Student: The target is N-(5'-phosphoribosyl)anthranilate isomerase from Armatimonadota, an enzyme of tryptophan biosynthesis. Its site consists mostly of loops, with a few strand residues.

The target sequence: MTRVKICGITNREDAEAAAAYGADALGFIAVPHSPRFVSPERFEEIAAQPPLFVKRVVVVMHPEDANNYPADYIQYYHETTDKGQSRRNTHWRIKCFRMKDASTLDEIQAFSDPVSALLLDTYHKDKLGGAGETFNWDLAVEAKRLSGKAIILAGGLTPENVADALEAVRPECVDVASGVESSPGVKDHAKVKAFIKAVRAWDARQS

The starting design, a helical minibinder of 70 residues: MEELSEDLGRIYDKVVNRELSELSPEELYRQLVEELEDLREEYMEEFPEYKELLEFNFDDARQDIDDAFS

In silico complex, binder last:
Amino acid sequence: MTRVKICGITNREDAEAAAAYGADALGFIAVPHSPRFVSPERFEEIAAQPPLFVKRVVVVMHPEDANNYPADYIQYYHETTDKGQSRRNTHWRIKCFRMKDASTLDEIQAFSDPVSALLLDTYHKDKLGGAGETFNWDLAVEAKRLSGKAIILAGGLTPENVADALEAVRPECVDVASGVESSPGVKDHAKVKAFIKAVRAWDARQS
Amino acid sequence: MEELSEDLGRIYDKVVNRELSELSPEELYRQLVEELEDLREEYMEEFPEYKELLEFNFDDARQDIDDAFS
Repeated sequence: MTRVKICGITNREDAEAAAAYGADALGFIAVPHSPRFVSPERFEEIAAQPPLFVKRVVVVMHPEDANNYPADYIQYYHETTDKGQSRRNTHWRIKCFRMKDASTLDEIQAFSDPVSALLLDTYHKDKLGGAGETFNWDLAVEAKRLSGKAIILAGGLTPENVADALEAVRPECVDVASGVESSPGVKDHAKVKAFIKAVRAWDARQS
Repeated sequence: MEELSEDLGRIYDKVVNRELSELSPEELYRQLVEELEDLREEYMEEFPEYKELLEFNFDDARQDIDDAFS
């Protein structure tokens, strides 16, 4: 069964809708200047009592930036600047890689920290150099093989393309933010429902 | 760096209100990508110490443009 993470939650109504449609995790962005930024106080208002069986994931640049977010998982891009500080927290970790090219695979292969999963962001292609679309998914397949870790596939997923991504990568989880939004930080509930239904339909075909 | 949210916000507003534009969707897409990438270069040159934060926010904004025009 493929798990579904809905990222960039900024309000309770969207959190409740995502959970009701069957999201397995909700993401909260704690990166300054993001239009989806959620302060620790706002996180508490939205997520103090999470929906039943739904994990809360806080997204940060460095693990120590999550210290004031009592989330279930810390999703991070870069190593801690103070490794001792972050390791005292009980949060589970998800390491993000931006899948630029084959050099990212070398980074993944060298990565040895104990994390629950890797998140692979596969969208950001240079328009000038770009073939640019399916390359990321081939790299995601290789990253899964090289790391031996659970994969969260992200980057440009939509209700319309997620089944193709599942077929190509067979990740343990899919992540979506803007692909199910009406504007930055505001979920379109029909798109959220459609995204989750597309994942569940694909899973049902595999059994 | 305090202006980053406002500068990106102006791009986001154009994305949200894209149906009001006099430009074709293709022309508007190209203009927004160019505006975003010009802005990225300016911030990266002026604030190289914030490279990681800038990469996050500009890549996220690029994704918002690409999804809106897909």

Tutor: Every structure and outcome we discuss comes from computation rather than measurement. Each variant is compared with its parent, the best design so far.

Student: Binder Gln63, in helix 3, rests against target Tyr123. Judge the Gln63 to Ile variant: does predicted binding drop?

Tutor: Yes, it drops sharply, and no reliable pose emerges. This spot may need a polar side chain.

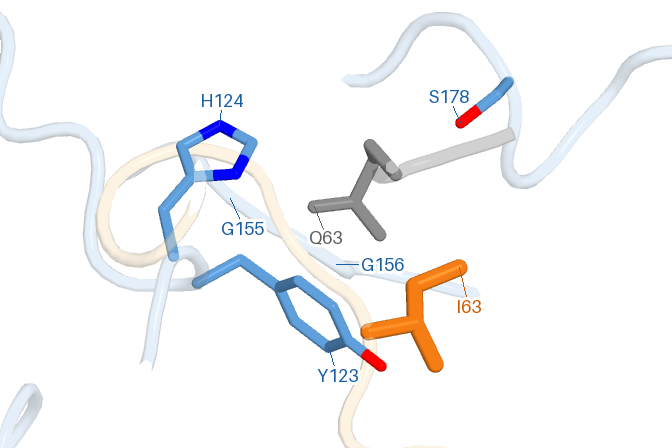
Gln63 to Ile on the parent's pose, with the old side chain gray, the new one orange, and target residues including Tyr123 and Ser178 blue. Only one of the repeated predictions is pictured each time, with dashes for its possible hydrogen bonds; the text goes by what most predictions agree on, which may be fewer bonds.

Student: In helix 3, Phe56 nestles among target Ile29, Val31, Met61 and Tyr77, while Asp59 forms a salt bridge with target Arg98. Does Phe56 to Leu with Asp59 to Pro sacrifice predicted strength?

Tutor: Yes, a great deal, and the binder's placement becomes uncertain. Leucine is smaller, while proline removes the charge and may distort the helix, so either could be responsible.

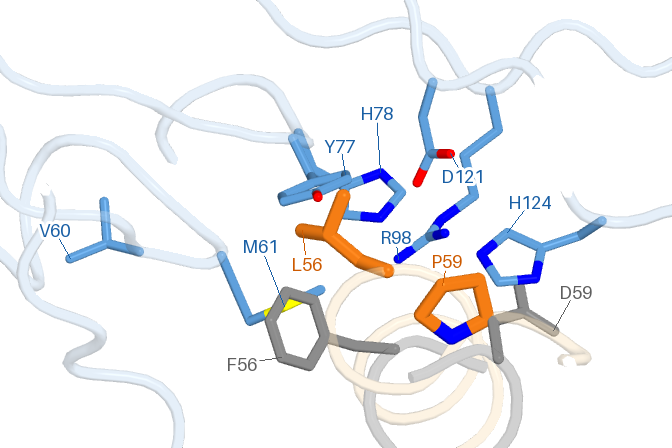
Phe56 to Leu and Asp59 to Pro on the parent's pose, near target Met61, Tyr77 and Arg98.

Student: Tyr12, in helix 1, lies against target Pro35 and Pro184. Does Tyr12 to Phe make the modelled binder stickier?

Tutor: No, it is predicted to be far less sticky. The ring still meets both prolines, though binder Val16 loses target Ser183. The hydroxyl seems to matter, but the contacts hardly explain so large a loss.

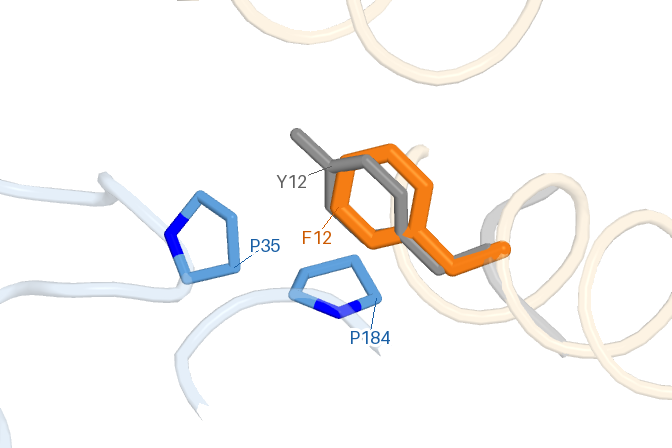
Tyr12 to Phe beside target Pro35 and Pro184.

Student: Glu52, in helix 3, hydrogen-bonds to target His62 and touches His78. Judge Glu52 to Ala with Phe56 to Met in that hydrophobic patch: does predicted binding drop?

Tutor: Yes, steeply, leaving no dependable pose. The lost hydrogen bond, the lost ring or both could be the cause.

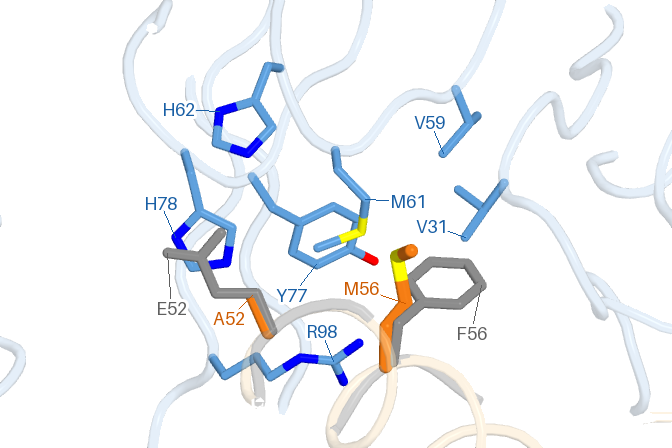
Glu52 to Ala and Phe56 to Met on the parent's pose, near target Met61, His62, Tyr77 and His78.

Student: Does Phe56 to Lys alone, facing the same patch, sacrifice predicted strength?

Tutor: Yes, severely, and the binder cannot be placed with confidence. A flexible, charged chain probably substitutes poorly for an aromatic ring among hydrophobic neighbours.

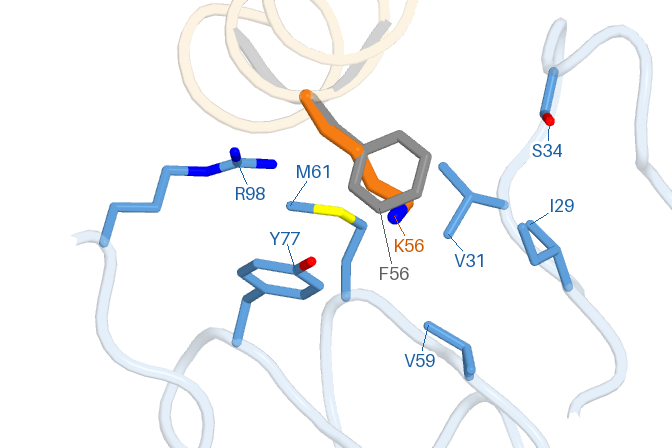
Phe56 to Lys on the parent's pose, among target Ile29, Val31, Met61 and Tyr77.

Student: Asn57, in helix 3, hydrogen-bonds to the backbone of target Pro32 and Ser34 and leans on His33. Does Asn57 to Val make the modelled binder stickier?

Tutor: Yes, it is predicted to be stickier, and this variant becomes the parent. Valine keeps only the His33 contact. Binder Gln63 gains a hydrogen bond to target Ser178 and binder Asp64 meets target Pro184, while some packing elsewhere is lost. Perhaps valine costs less to bury than an amide.

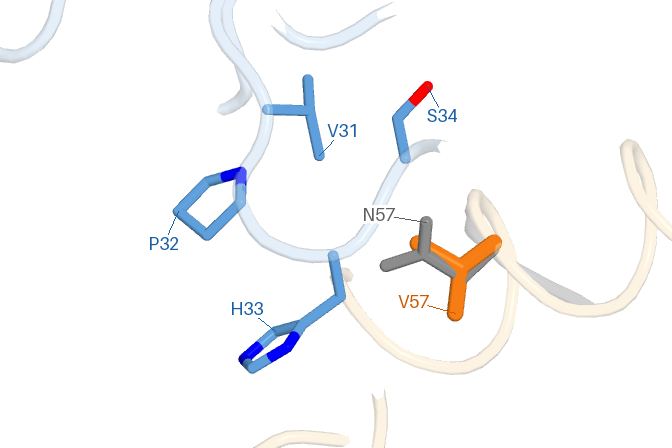
Asn57 to Val beside target Pro32, His33 and Ser34.

Student: Return to binder Tyr12, against the two target prolines. Judge Tyr12 to Ala: does predicted binding drop?

Tutor: Yes, it drops. Alanine makes no lasting target contact, probably being too short. Binder Asp60 gains a salt bridge to target Arg36, which does not compensate.

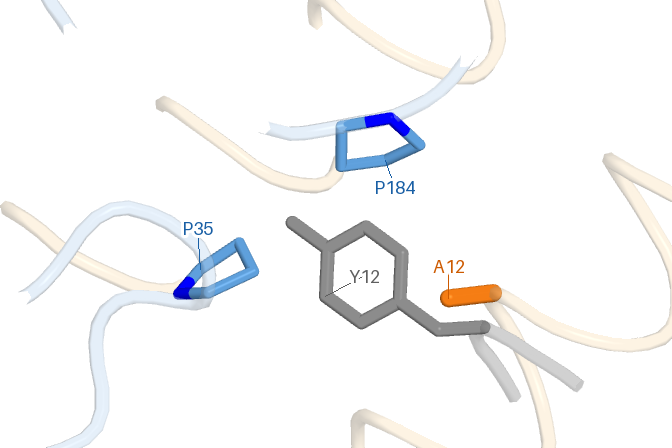
Tyr12 to Ala with target Pro35 and Pro184.

Student: Leu53, in helix 3, touches target Pro32. Does Leu53 to Ile sacrifice predicted strength?

Tutor: No, strength is about preserved, and the parent stays. Isoleucine touches target Val31 as well, but among other shifts, binder Ser5 loses its hydrogen bond to target His33. Gains and losses may cancel.

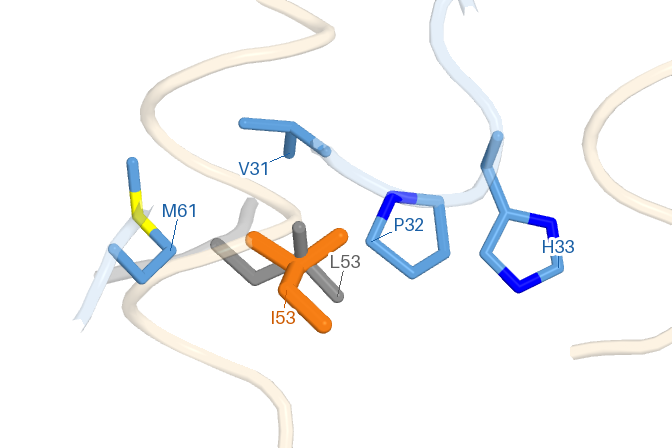
Leu53 to Ile beside target Val31 and Pro32.

Student: Leu4, in helix 1, rests on target His33, and Asp67, in helix 3, hydrogen-bonds to target Ser178. Does Leu4 to Tyr with Asp67 to His make the modelled binder stickier?

Tutor: No, it is expected to be less sticky. Tyrosine keeps the His33 contact, while histidine bonds to the Ser178 backbone and touches target Gly179. Binder Gln63 switches from Ser178 to the backbone of target Gly156. Either larger residue might fit awkwardly, but the contacts leave the cause unclear.

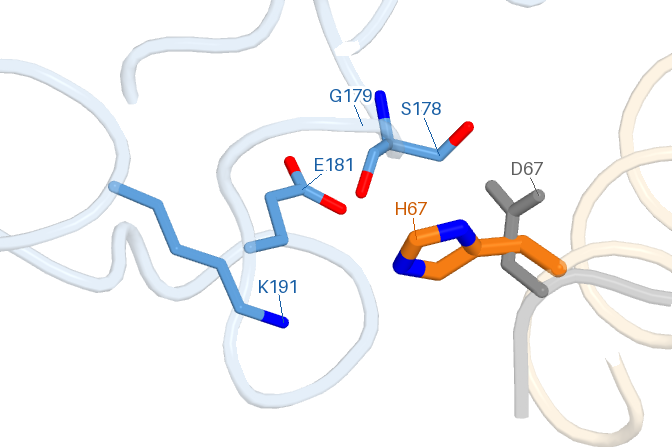
Asp67 to His near target Ser178 and Gly179.

Student: Glu55, in helix 3, only grazes target Arg98 and Lys100. Judge Glu55 to Lys, together with Tyr12 to Ser at the prolines: does predicted binding drop?

Tutor: Yes, it drops. Serine just brushes target Pro184, and lysine puts a positive charge against Arg98. Binder Glu52 also trades target His62 for Arg98. Lost ring packing and charge repulsion are both plausible causes.

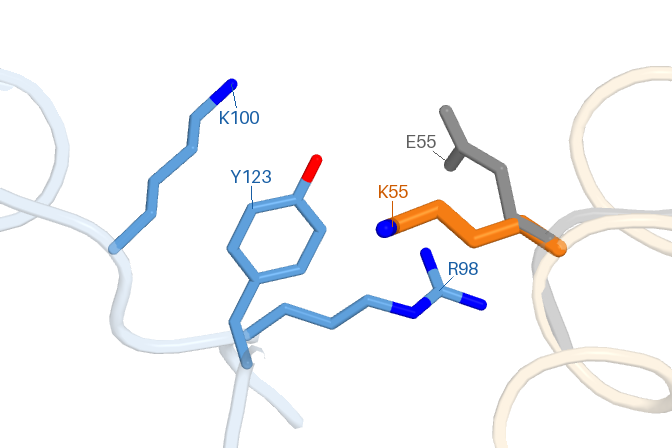
Glu55 to Lys near target Arg98 and Lys100.

Student: Leu8, in helix 1, scarcely reaches target His33. Does Leu8 to His sacrifice predicted strength?

Tutor: Yes, heavily, with no trustworthy pose. So faint a contact cannot explain that. The leucine may instead help hold the binder's own helices together.

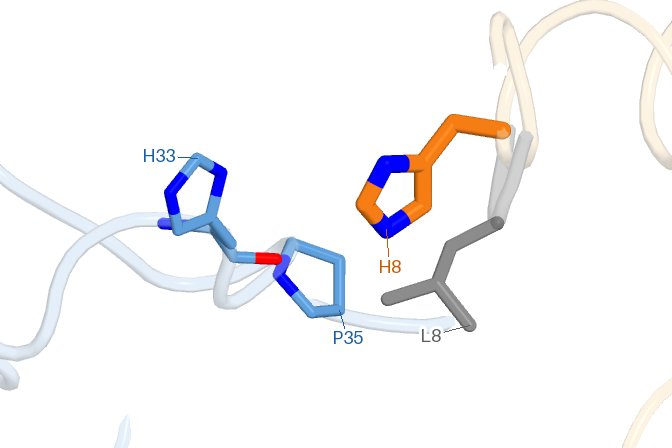
Leu8 to His on the parent's pose, near target His33 and Pro35.

Student: In helix 3, Glu52 now hydrogen-bonds to target His62 and His78, and Asp66 to target Tyr123. Does Glu52 to Leu with Asp66 to Leu make the modelled binder stickier?

Tutor: No, it is predicted to be about equally sticky, so neither edit is kept. Leu52 rests on His78 and Leu66 on target Lys127, while binder Leu53 gains target Val31 and Met61. New packing may offset the lost hydrogen bonds.

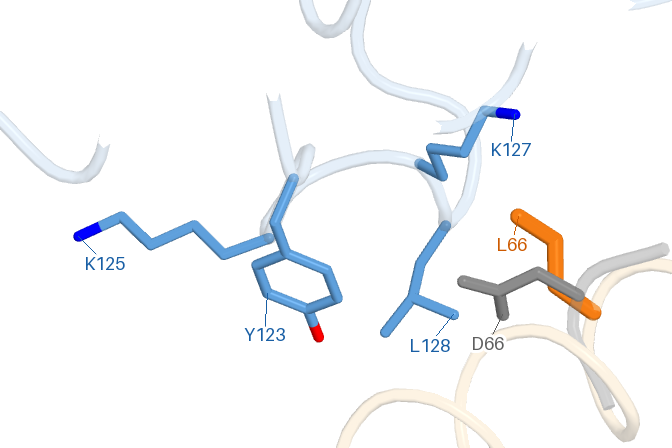
Asp66 to Leu near target Tyr123 and Lys127.

Student: Binder Gln63 and Asp67 both hydrogen-bond to target Ser178, and Gln63 also touches target Tyr123. Judge Gln63 to Glu with Asp67 to Asn: does predicted binding drop?

Tutor: No, it climbs, and both edits pass into the parent. Glu63 bonds to Ser178 and the backbone of target Gly156, and Asn67 to the Ser178 backbone. Binder Arg62 gains a bond to the backbone of target Asp126. The negative charge may sit better near the glycine's backbone amide, though neither edit can be credited alone.

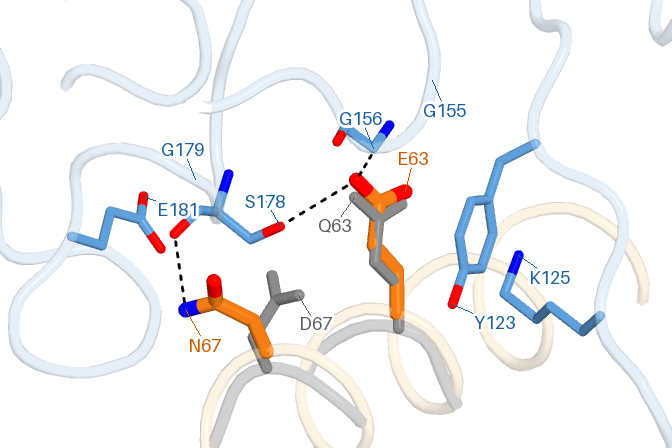
Gln63 to Glu and Asp67 to Asn near target Tyr123, Gly156 and Ser178.

Student: Asp60, in helix 3, has only marginal contact with target Arg36 in this parent. Does Asp60 to Glu sacrifice predicted strength?

Tutor: No, predicted strength improves, and the edit is carried forward. Glutamate forms a salt bridge with Arg36, hydrogen-bonds to target Ser34, and lies against Ser34 and Pro35. Its extra methylene probably brings the same charge within better reach of the loop.

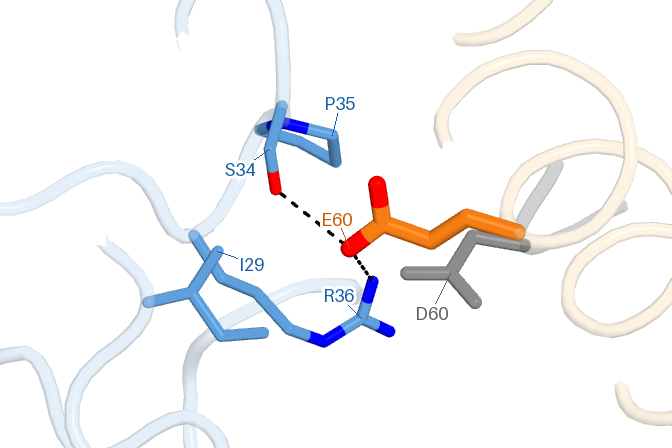
Asp60 to Glu beside target Ser34, Pro35 and Arg36.

Student: Binder Glu55 now forms salt bridges with target Arg98 and Lys100. Does Glu55 to Met make the modelled binder stickier?

Tutor: No, it is computed to be about as sticky, so the parent stands. Methionine lies along Arg98, and binder Glu52 leaves target His62 to pair with that arginine, which may compensate.

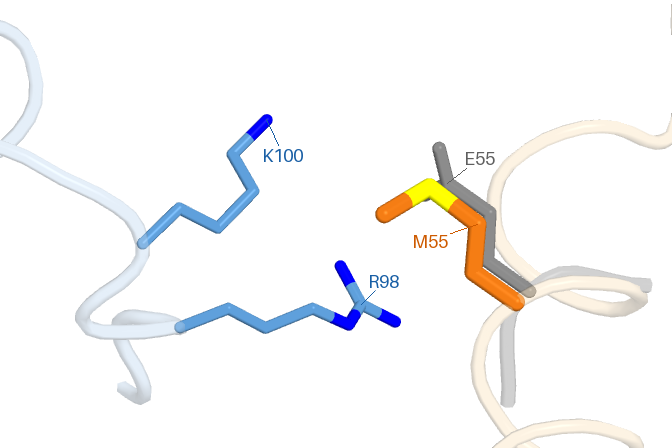
Glu55 to Met near target Arg98 and Lys100.

Student: Which design is best overall?

Tutor: The one carrying Asn57 to Val, Asp60 to Glu, Gln63 to Glu and Asp67 to Asn. It is predicted to bind far better than the start, with a confidently modelled interface.

Its sequence: MEELSEDLGRIYDKVVNRELSELSPEELYRQLVEELEDLREEYMEEFPEYKELLEFVFDEAREDIDNAFS

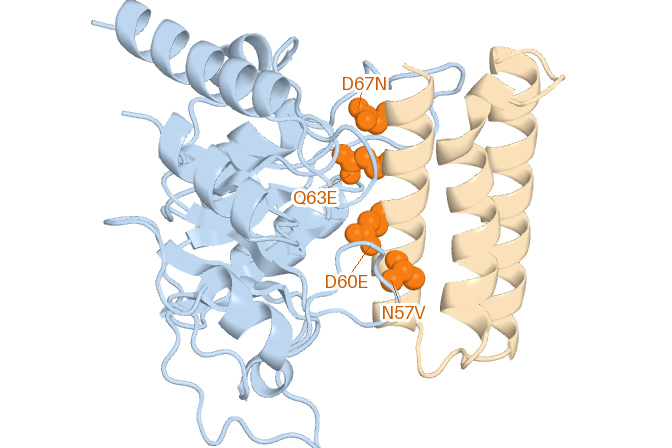
The final complex, with the target pale blue, the binder pale orange and side chains that differ from the start as orange spheres.

Student: What does this target want from a binder?

Tutor: The predictions favor an interface carried by helix 3, with aromatic Phe56 in the patch of target Ile29, Val31, Val59, Met61 and Tyr77, and nonpolar Val57 against target His33. Further along, they favor polar groups with the reach to meet the loops: Glu60 for target Ser34 and Arg36, and Glu63 paired with Asn67 for the target backbone at Gly156 and Ser178. In helix 1, they favor keeping Leu8, and Tyr12 against the target's prolines.

Binder positions 52, 53, 55 and 66 tolerate certain hydrophobic replacements without predicted gain. The predictions argue against lysine at 56, isoleucine at 63, histidine at 8 and trimming Tyr12, even to phenylalanine. Proline at 59, lysine at 55 facing target Arg98, and larger rings at 4 and 67 also look risky, though that evidence comes only from paired edits.